Nanobody design against a MoaD/ThiS family protein

The starting design was a nanobody (VHH) that sat on a MoaD/ThiS family protein from Eubacteriales mainly through its CDR2 and CDR3 loops. All structures and binding effects here are model predictions, and experiments might show otherwise.

Target sequence: MITVKYIGLYSDLAGITEEKLEIPAEGTTARQLAIELCERFGPEFEHVVFESNRSGWSCAMFINGRAASMKSPIQDGNVITITYQLEGGD

Starting nanobody: QVQLQESGGGLVQPGGSLRLSCAASGTTLEGRPLGWYRQAPGKERELVASINNNGKIRYAESVEGRFTISRDNVKNTLYLQMNSLKPEDTAMYYCRDYRTRSWGQGTQVTVSS

Here is the predicted structure of the unmutated complex.
Amino acid sequence: MITVKYIGLYSDLAGITEEKLEIPAEGTTARQLAIELCERFGPEFEHVVFESNRSGWSCAMFINGRAASMKSPIQDGNVITITYQLEGGD
Amino acid sequence: QVQLQESGGGLVQPGGSLRLSCAASGTTLEGRPLGWYRQAPGKERELVASINNNGKIRYAESVEGRFTISRDNVKNTLYLQMNSLKPEDTAMYYCRDYRTRSWGQGTQVTVSS
Repeated sequence: MITVKYIGLYSDLAGITEEKLEIPAEGTTARQLAIELCERFGPEFEHVVFESNRSGWSCAMFINGRAASMKSPIQDGNVITITYQLEGGD
Repeated sequence: QVQLQESGGGLVQPGGSLRLSCAASGTTLEGRPLGWYRQAPGKERELVASINNNGKIRYAESVEGRFTISRDNVKNTLYLQMNSLKPEDTAMYYCRDYRTRSWGQGTQVTVSS
């Protein structure tokens, strides 16, 4: 299982602060996880997670405290944190 | 292994009601993030309603006020009460356990005169 934590605005839009999810046996990536979360939490959540056409992050995603790219693999036991980018100040 | 089985679909006239059920085996549904989705022919799958691990509920705008998601922890079953049905609600309906990423096999809802 992985733990996904939602900080500030992301928690408000998701309606939860943290949850545990299983990963598929074939594995998954930060991008694929984010797509599934946006499908569940709706377009307002997606707007603050992805740039247009899912071309890049509008959020910051961390895996075990290290910044994740969209291709970053997600592994069993990981702690995923979704928060805002620091440079934007929002 | 989590297994989900939907039931309760059928043919109904516009304005009618149906209650869908999603029975789970291999796990308990209590405290799990769960949802109902639908997919009409030729369209992408869309969220209808969800319930988070803390009990917070969401509805798609198109169904809000007409559909009600609920969970019976004793029967280990997720429900979707669908009232004031419209032809646009015609779709295959699926339940989902977000924790395991499991889907049910689906139950067909058809709304036509």

Numbering runs sequentially along each chain, without an antibody scheme. CDR2 lay along target residues L13 to E18, mostly hydrogen bonding to their backbone. CDR3 met target M1, E22, P24 and E36, while nanobody L47 and Y98 packed against target R40. Each candidate was built from the best design so far, called the parent, and compared with it.

R99->N replaced a CDR3 arginine that rested on target M1 and shared a backbone hydrogen bond with E22. If tested, it should come out behind the parent. No reliable pose emerged, perhaps because asparagine is too short to cover M1.

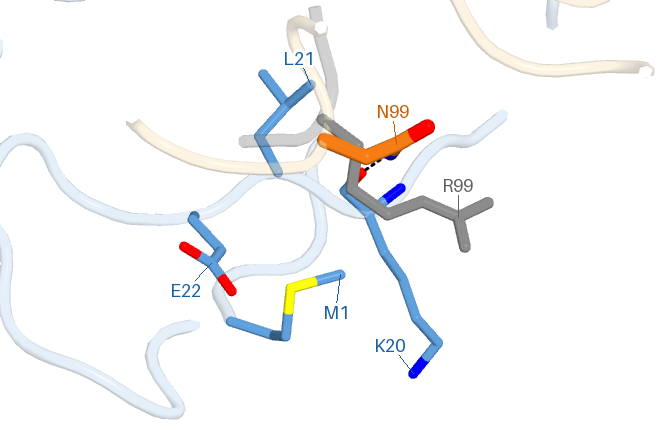
R99->N near target M1, K20, L21 and E22, with the old side chain gray, the new one orange and target residues blue. Only one of the repeated predictions is pictured each time, with dashes for its possible hydrogen bonds; only those that persist from model to model count as bonds in the text.

N53->A removed a CDR2 hydrogen bond to the backbone of target E18. It was classed as strongly enhancing predicted affinity and became the parent. Alanine only grazed target I16, and nanobody N52 lost its packing there, but R99 gained contact with target L21. The smaller side chain may have let the loops settle better.

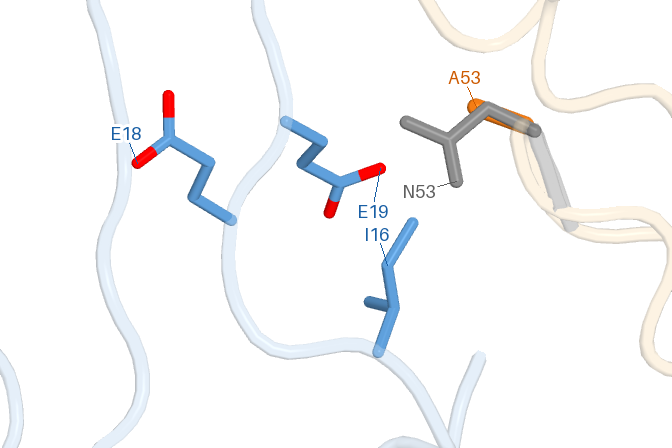
N53->A near target I16, E18 and E19.

N52->I/K56->H altered two CDR2 residues, one bonded to the backbone of target A14 and the other lying against G15. The modelled interaction was greatly weakened. No placement was dependable. Isoleucine's side chain cannot hydrogen bond, although either change could have been responsible.

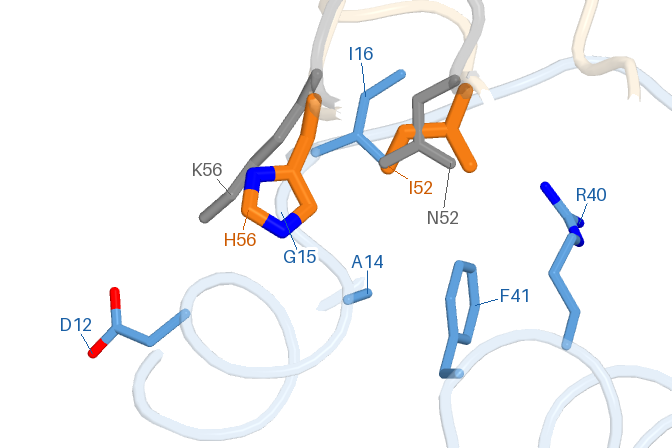
N52->I/K56->H overlaid on the parent's pose, near target A14, G15 and I16.

In P33->V/R58->Y/Y98->E, the CDR1 proline had brushed target E19, L21 and R40, the CDR2 arginine had bonded to the L13 and A14 backbone, and the CDR3 tyrosine had packed on R40. This was computed as a large regression, with no settled pose. Losing both the arginine's bonds and the ring on R40 may have been too much.

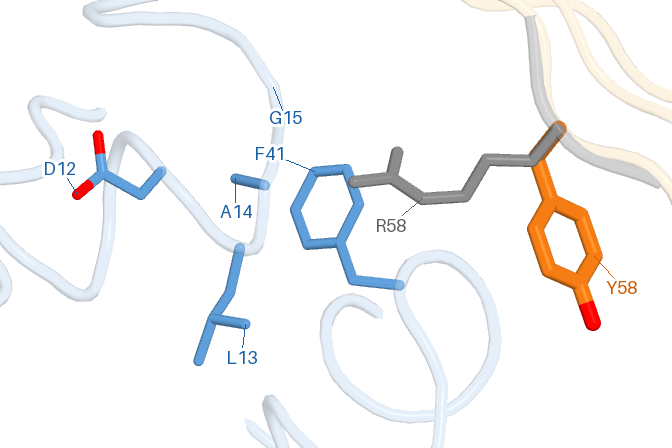
R58->Y overlaid on the parent's pose, near target L13, A14 and F41.

P33->F/A53->S/N54->T changed the lightly touching proline and alanine, plus an asparagine that bonded to the backbone of target G15 and lay on I16. In summary, it was a major predicted setback. The pose was uncertain, and crowding by phenylalanine is only one possible cause.

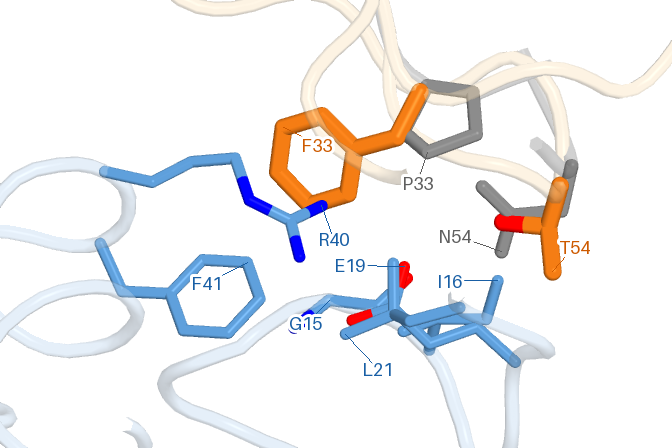
P33->F/N54->T overlaid on the parent's pose, near target G15, I16, L21 and R40.

R58->N shortened the side chain that reached the backbone of target L13 and A14. It would be expected to trail the parent. N58 and nanobody S50 bonded to the R40 backbone instead, while R99 lost contacts with target K20 and L21, and R101 lost packing on E36. The new bonds apparently did not offset the losses.

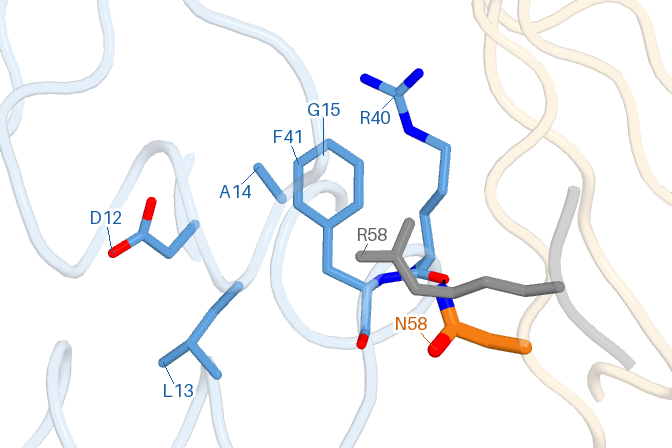
R58->N near target L13, A14, R40 and F41.

A53->P/T100->N/R101->I changed two residues that grazed target I16 and E22, and a CDR3 arginine that bonded to the E22 backbone, packed on P24 and formed a salt bridge with E36. It was classed as sharply reducing predicted affinity. No trustworthy pose remained. Isoleucine cannot pair with an acid, and proline may also have strained CDR2.

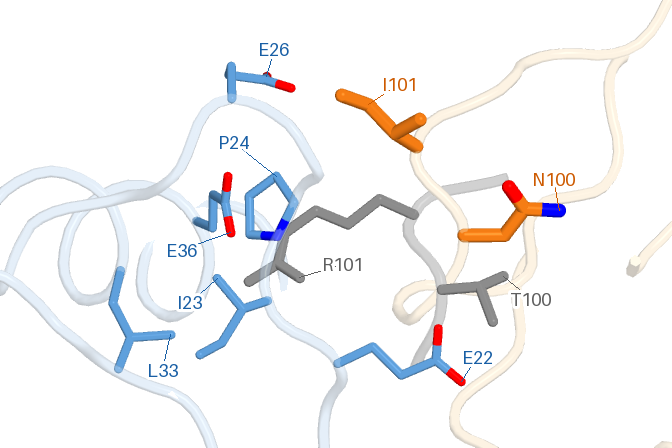
T100->N/R101->I overlaid on the parent's pose, near target E22, P24 and E36.

Y98->R replaced only the ring lying against target R40. The interaction was predicted to be much weaker, and the nanobody found no clear position. The change probably traded good packing for repulsion between two positive charges.

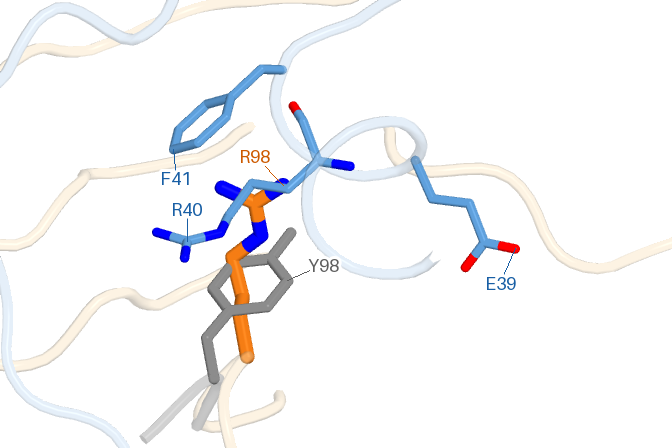
Y98->R overlaid on the parent's pose, near target E39, R40 and F41.

N52->L/I57->T replaced the asparagine bonded to the backbone of target A14 and a CDR2 residue with no lasting contact. The model put it far below the parent, without a convincing pose. The lost hydrogen bond was again a suspect, though it was not isolated.

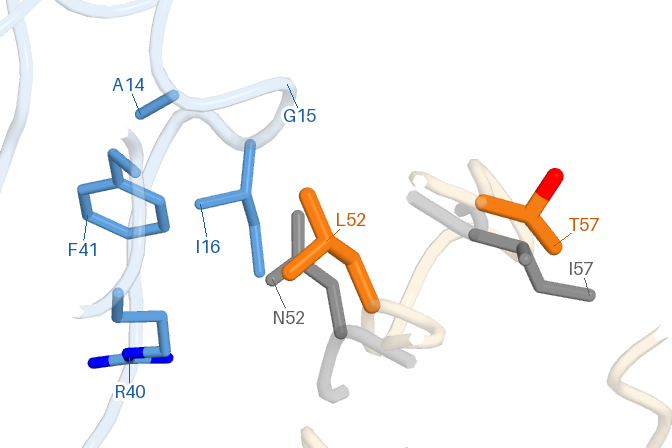
N52->L/I57->T near target A14, G15 and I16.

N54->F/R58->K changed the residues bonded to the target backbone at G15 and at L13 and A14. Overall, it was a large computed setback, with no reliable placement. Lysine kept the charge but lacks arginine's forked hydrogen-bonding tip, and phenylalanine may have been too bulky.

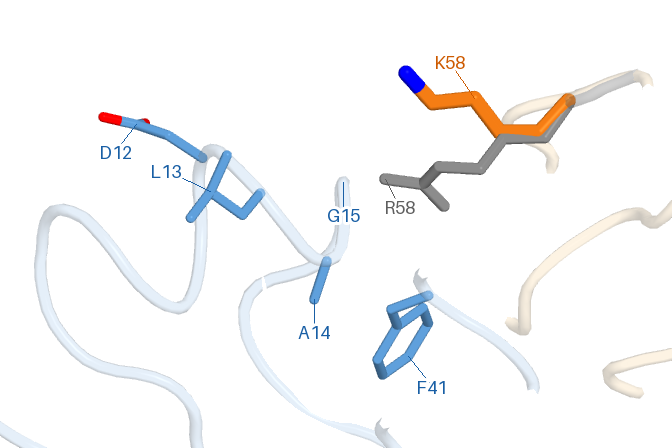
R58->K overlaid on the parent's pose, near target L13, A14 and G15.

A53->S/R58->M/R101->K altered the alanine beside target I16 and the arginines that held the L13 and A14 backbone and E36. In a test, it should fall far behind the parent. The pose was unresolved. Keeping a positive charge at 101 was evidently not enough in this combination.

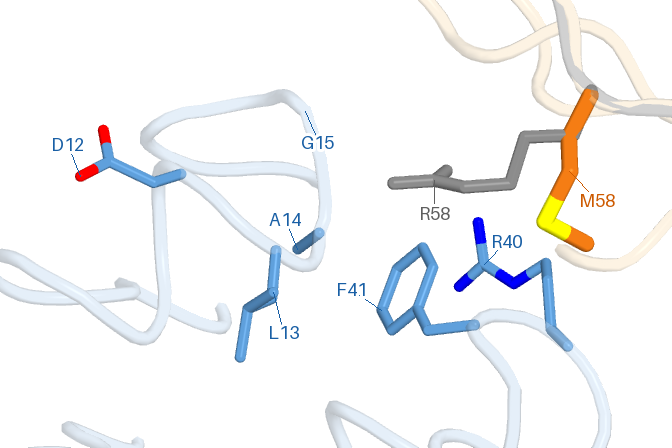
R58->M overlaid on the parent's pose, near target L13, A14 and F41.

E30->S/R32->H/A53->N changed two CDR1 residues with no steady contact and restored asparagine beside target I16. The prediction classed it as affinity-reducing. N53 packed on I16 and nanobody R45 paired with target E39, but R99 and R101 lost backbone bonds to K20 and E22, and R101 lost packing on E36. This agreed with the earlier preference for alanine at 53, although the CDR1 changes may have contributed.

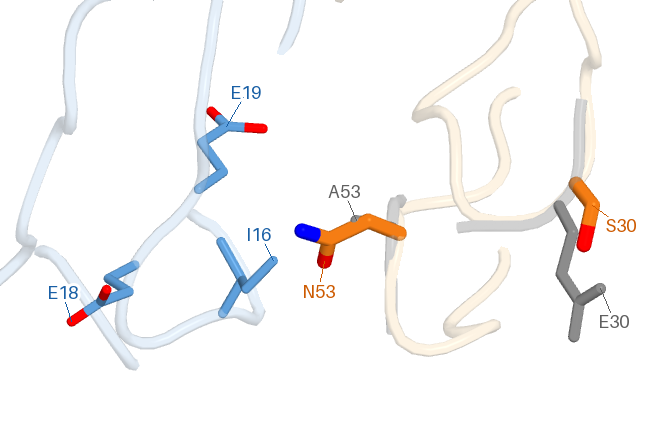
E30->S/A53->N with target I16, E18 and E19.

N54->M/Y98->E/R101->M replaced residues touching target G15 and I16, R40, and E22, P24 and E36, respectively. The computed interaction was severely weakened, leaving no dependable pose. CDR3 had lost a positive charge and gained a negative one near target acids, a plausible cause.

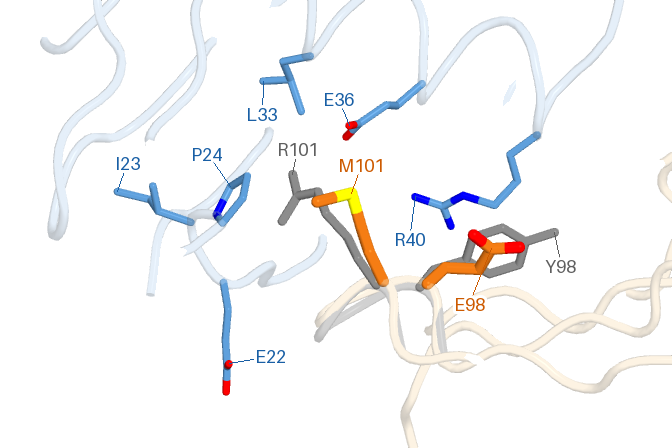
Y98->E/R101->M overlaid on the parent's pose, near target E22, E36 and R40.

R99->L/R101->I removed both CDR3 arginines, which together spanned target M1, K20 to E22, P24 and E36. It registered as a large predicted regression. No pose stood out, probably because short hydrocarbon side chains offer neither the reach nor the polar bonds of arginine.

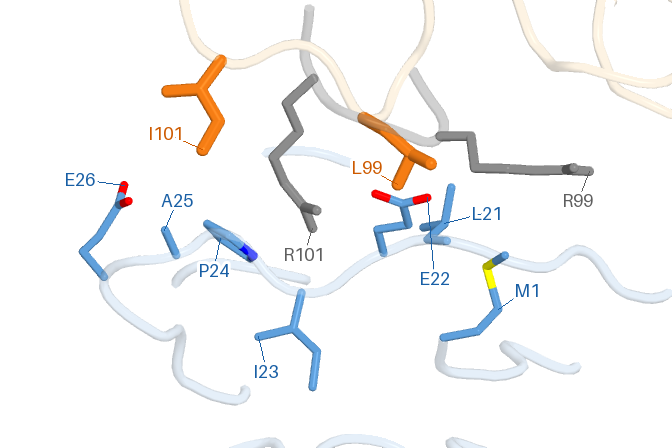
R99->L/R101->I overlaid on the parent's pose, near target M1, L21, E22 and P24.

S50->A/N54->L/R58->N changed a CDR2 serine with no steady contact, the asparagine at target G15 and I16, and the arginine at L13 and A14. On balance it was a predicted improvement, and it became the parent. A50 and nanobody P33 packed on target R40, L54 lay on I16, and N58 bonded to the R40 backbone and touched F41. Nanobody K56 now bonded to the D12 and L13 backbone, while R99 lost its K20 bond and R101 its packing on E36. Since R58->N alone had ranked lower, the added nonpolar packing and K56's new role may have compensated.

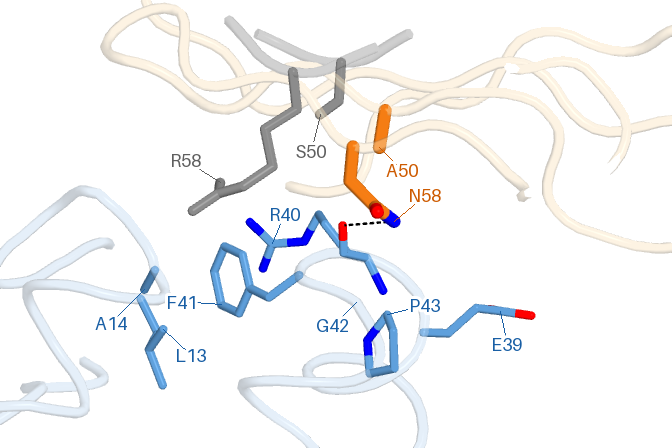
S50->A/R58->N near target L13, A14, R40 and F41.

Y98->F/R101->Y changed the ring on target R40 and the arginine that lay on I23 and P24 and paired with E36. If tested, it should rank far below the parent. F98 still packed on R40, Y101 touched P24 and hydrogen bonded to E36, and nanobody R96 formed a salt bridge with E36. These contacts do not explain so large a drop, though the lost charge at 101 or hydroxyl at 98 could matter.

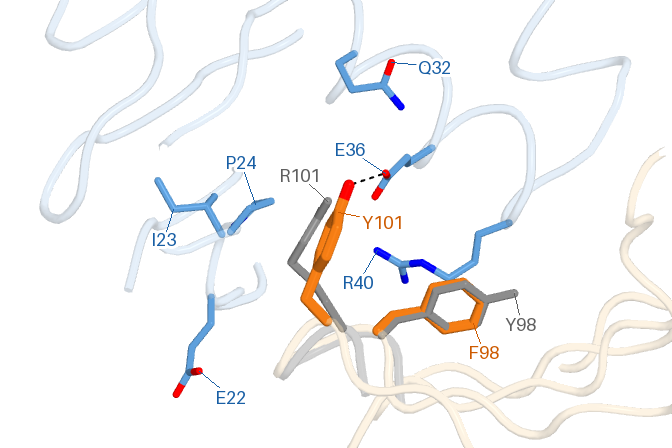
Y98->F/R101->Y near target P24, E36 and R40.

R32->H/T100->I changed a CDR1 arginine with no steady contact and a threonine resting on target E22. It was classed as greatly enhancing predicted affinity and was carried forward. H32 stayed clear of the target and I100 only skimmed E22. The backbone bond to E22 passed from R99 to Y98, and N58 gained an E39 backbone bond and packing on R40. P33 lost its packing on R40, and R101 its salt bridge with E36. The benefit was probably an indirect reseating of the loops, and neither change can be credited alone.

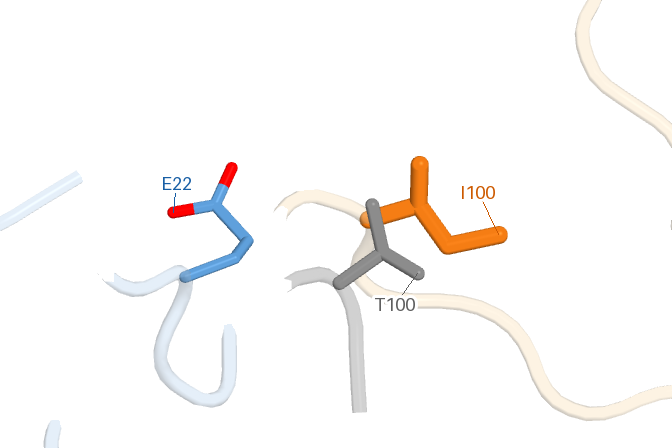
T100->I beside target E22.

The best design carried R32->H/S50->A/N53->A/N54->L/R58->N/T100->I. It ranked far above the start, with a confidently predicted interface.

Final nanobody: QVQLQESGGGLVQPGGSLRLSCAASGTTLEGHPLGWYRQAPGKERELVAAINALGKINYAESVEGRFTISRDNVKNTLYLQMNSLKPEDTAMYYCRDYRIRSWGQGTQVTVSS

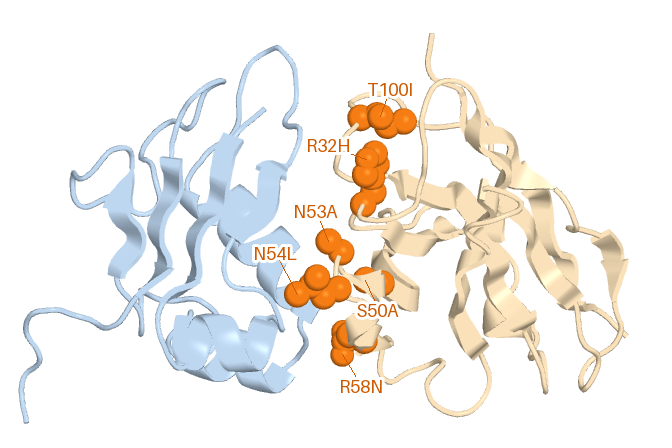
The final complex, with the target pale blue, the nanobody pale orange and side chains that differ from the start as orange spheres.

The predictions favor a binder that surrounds target R40 with uncharged side chains: a small alanine at 50, an aromatic tyrosine at 98, and asparagine at 58, which also reaches the E39 backbone and F41. The exposed target backbone from D12 to A14 suits hydrogen-bond donors such as N52 and K56, while target I16 accepts leucine at 54 alongside a small alanine at 53. CDR3 favors long, positive side chains, with R96 pairing with target E36, R99 lying along M1 and K20, and R101 pairing with E22 and D76.

The clearest changes to avoid are arginine at 98, asparagine at 99, and asparagine at 58 without its accompanying changes. Every candidate replacing N52 or R101 also ranked far lower, although those changes were only tried in combinations.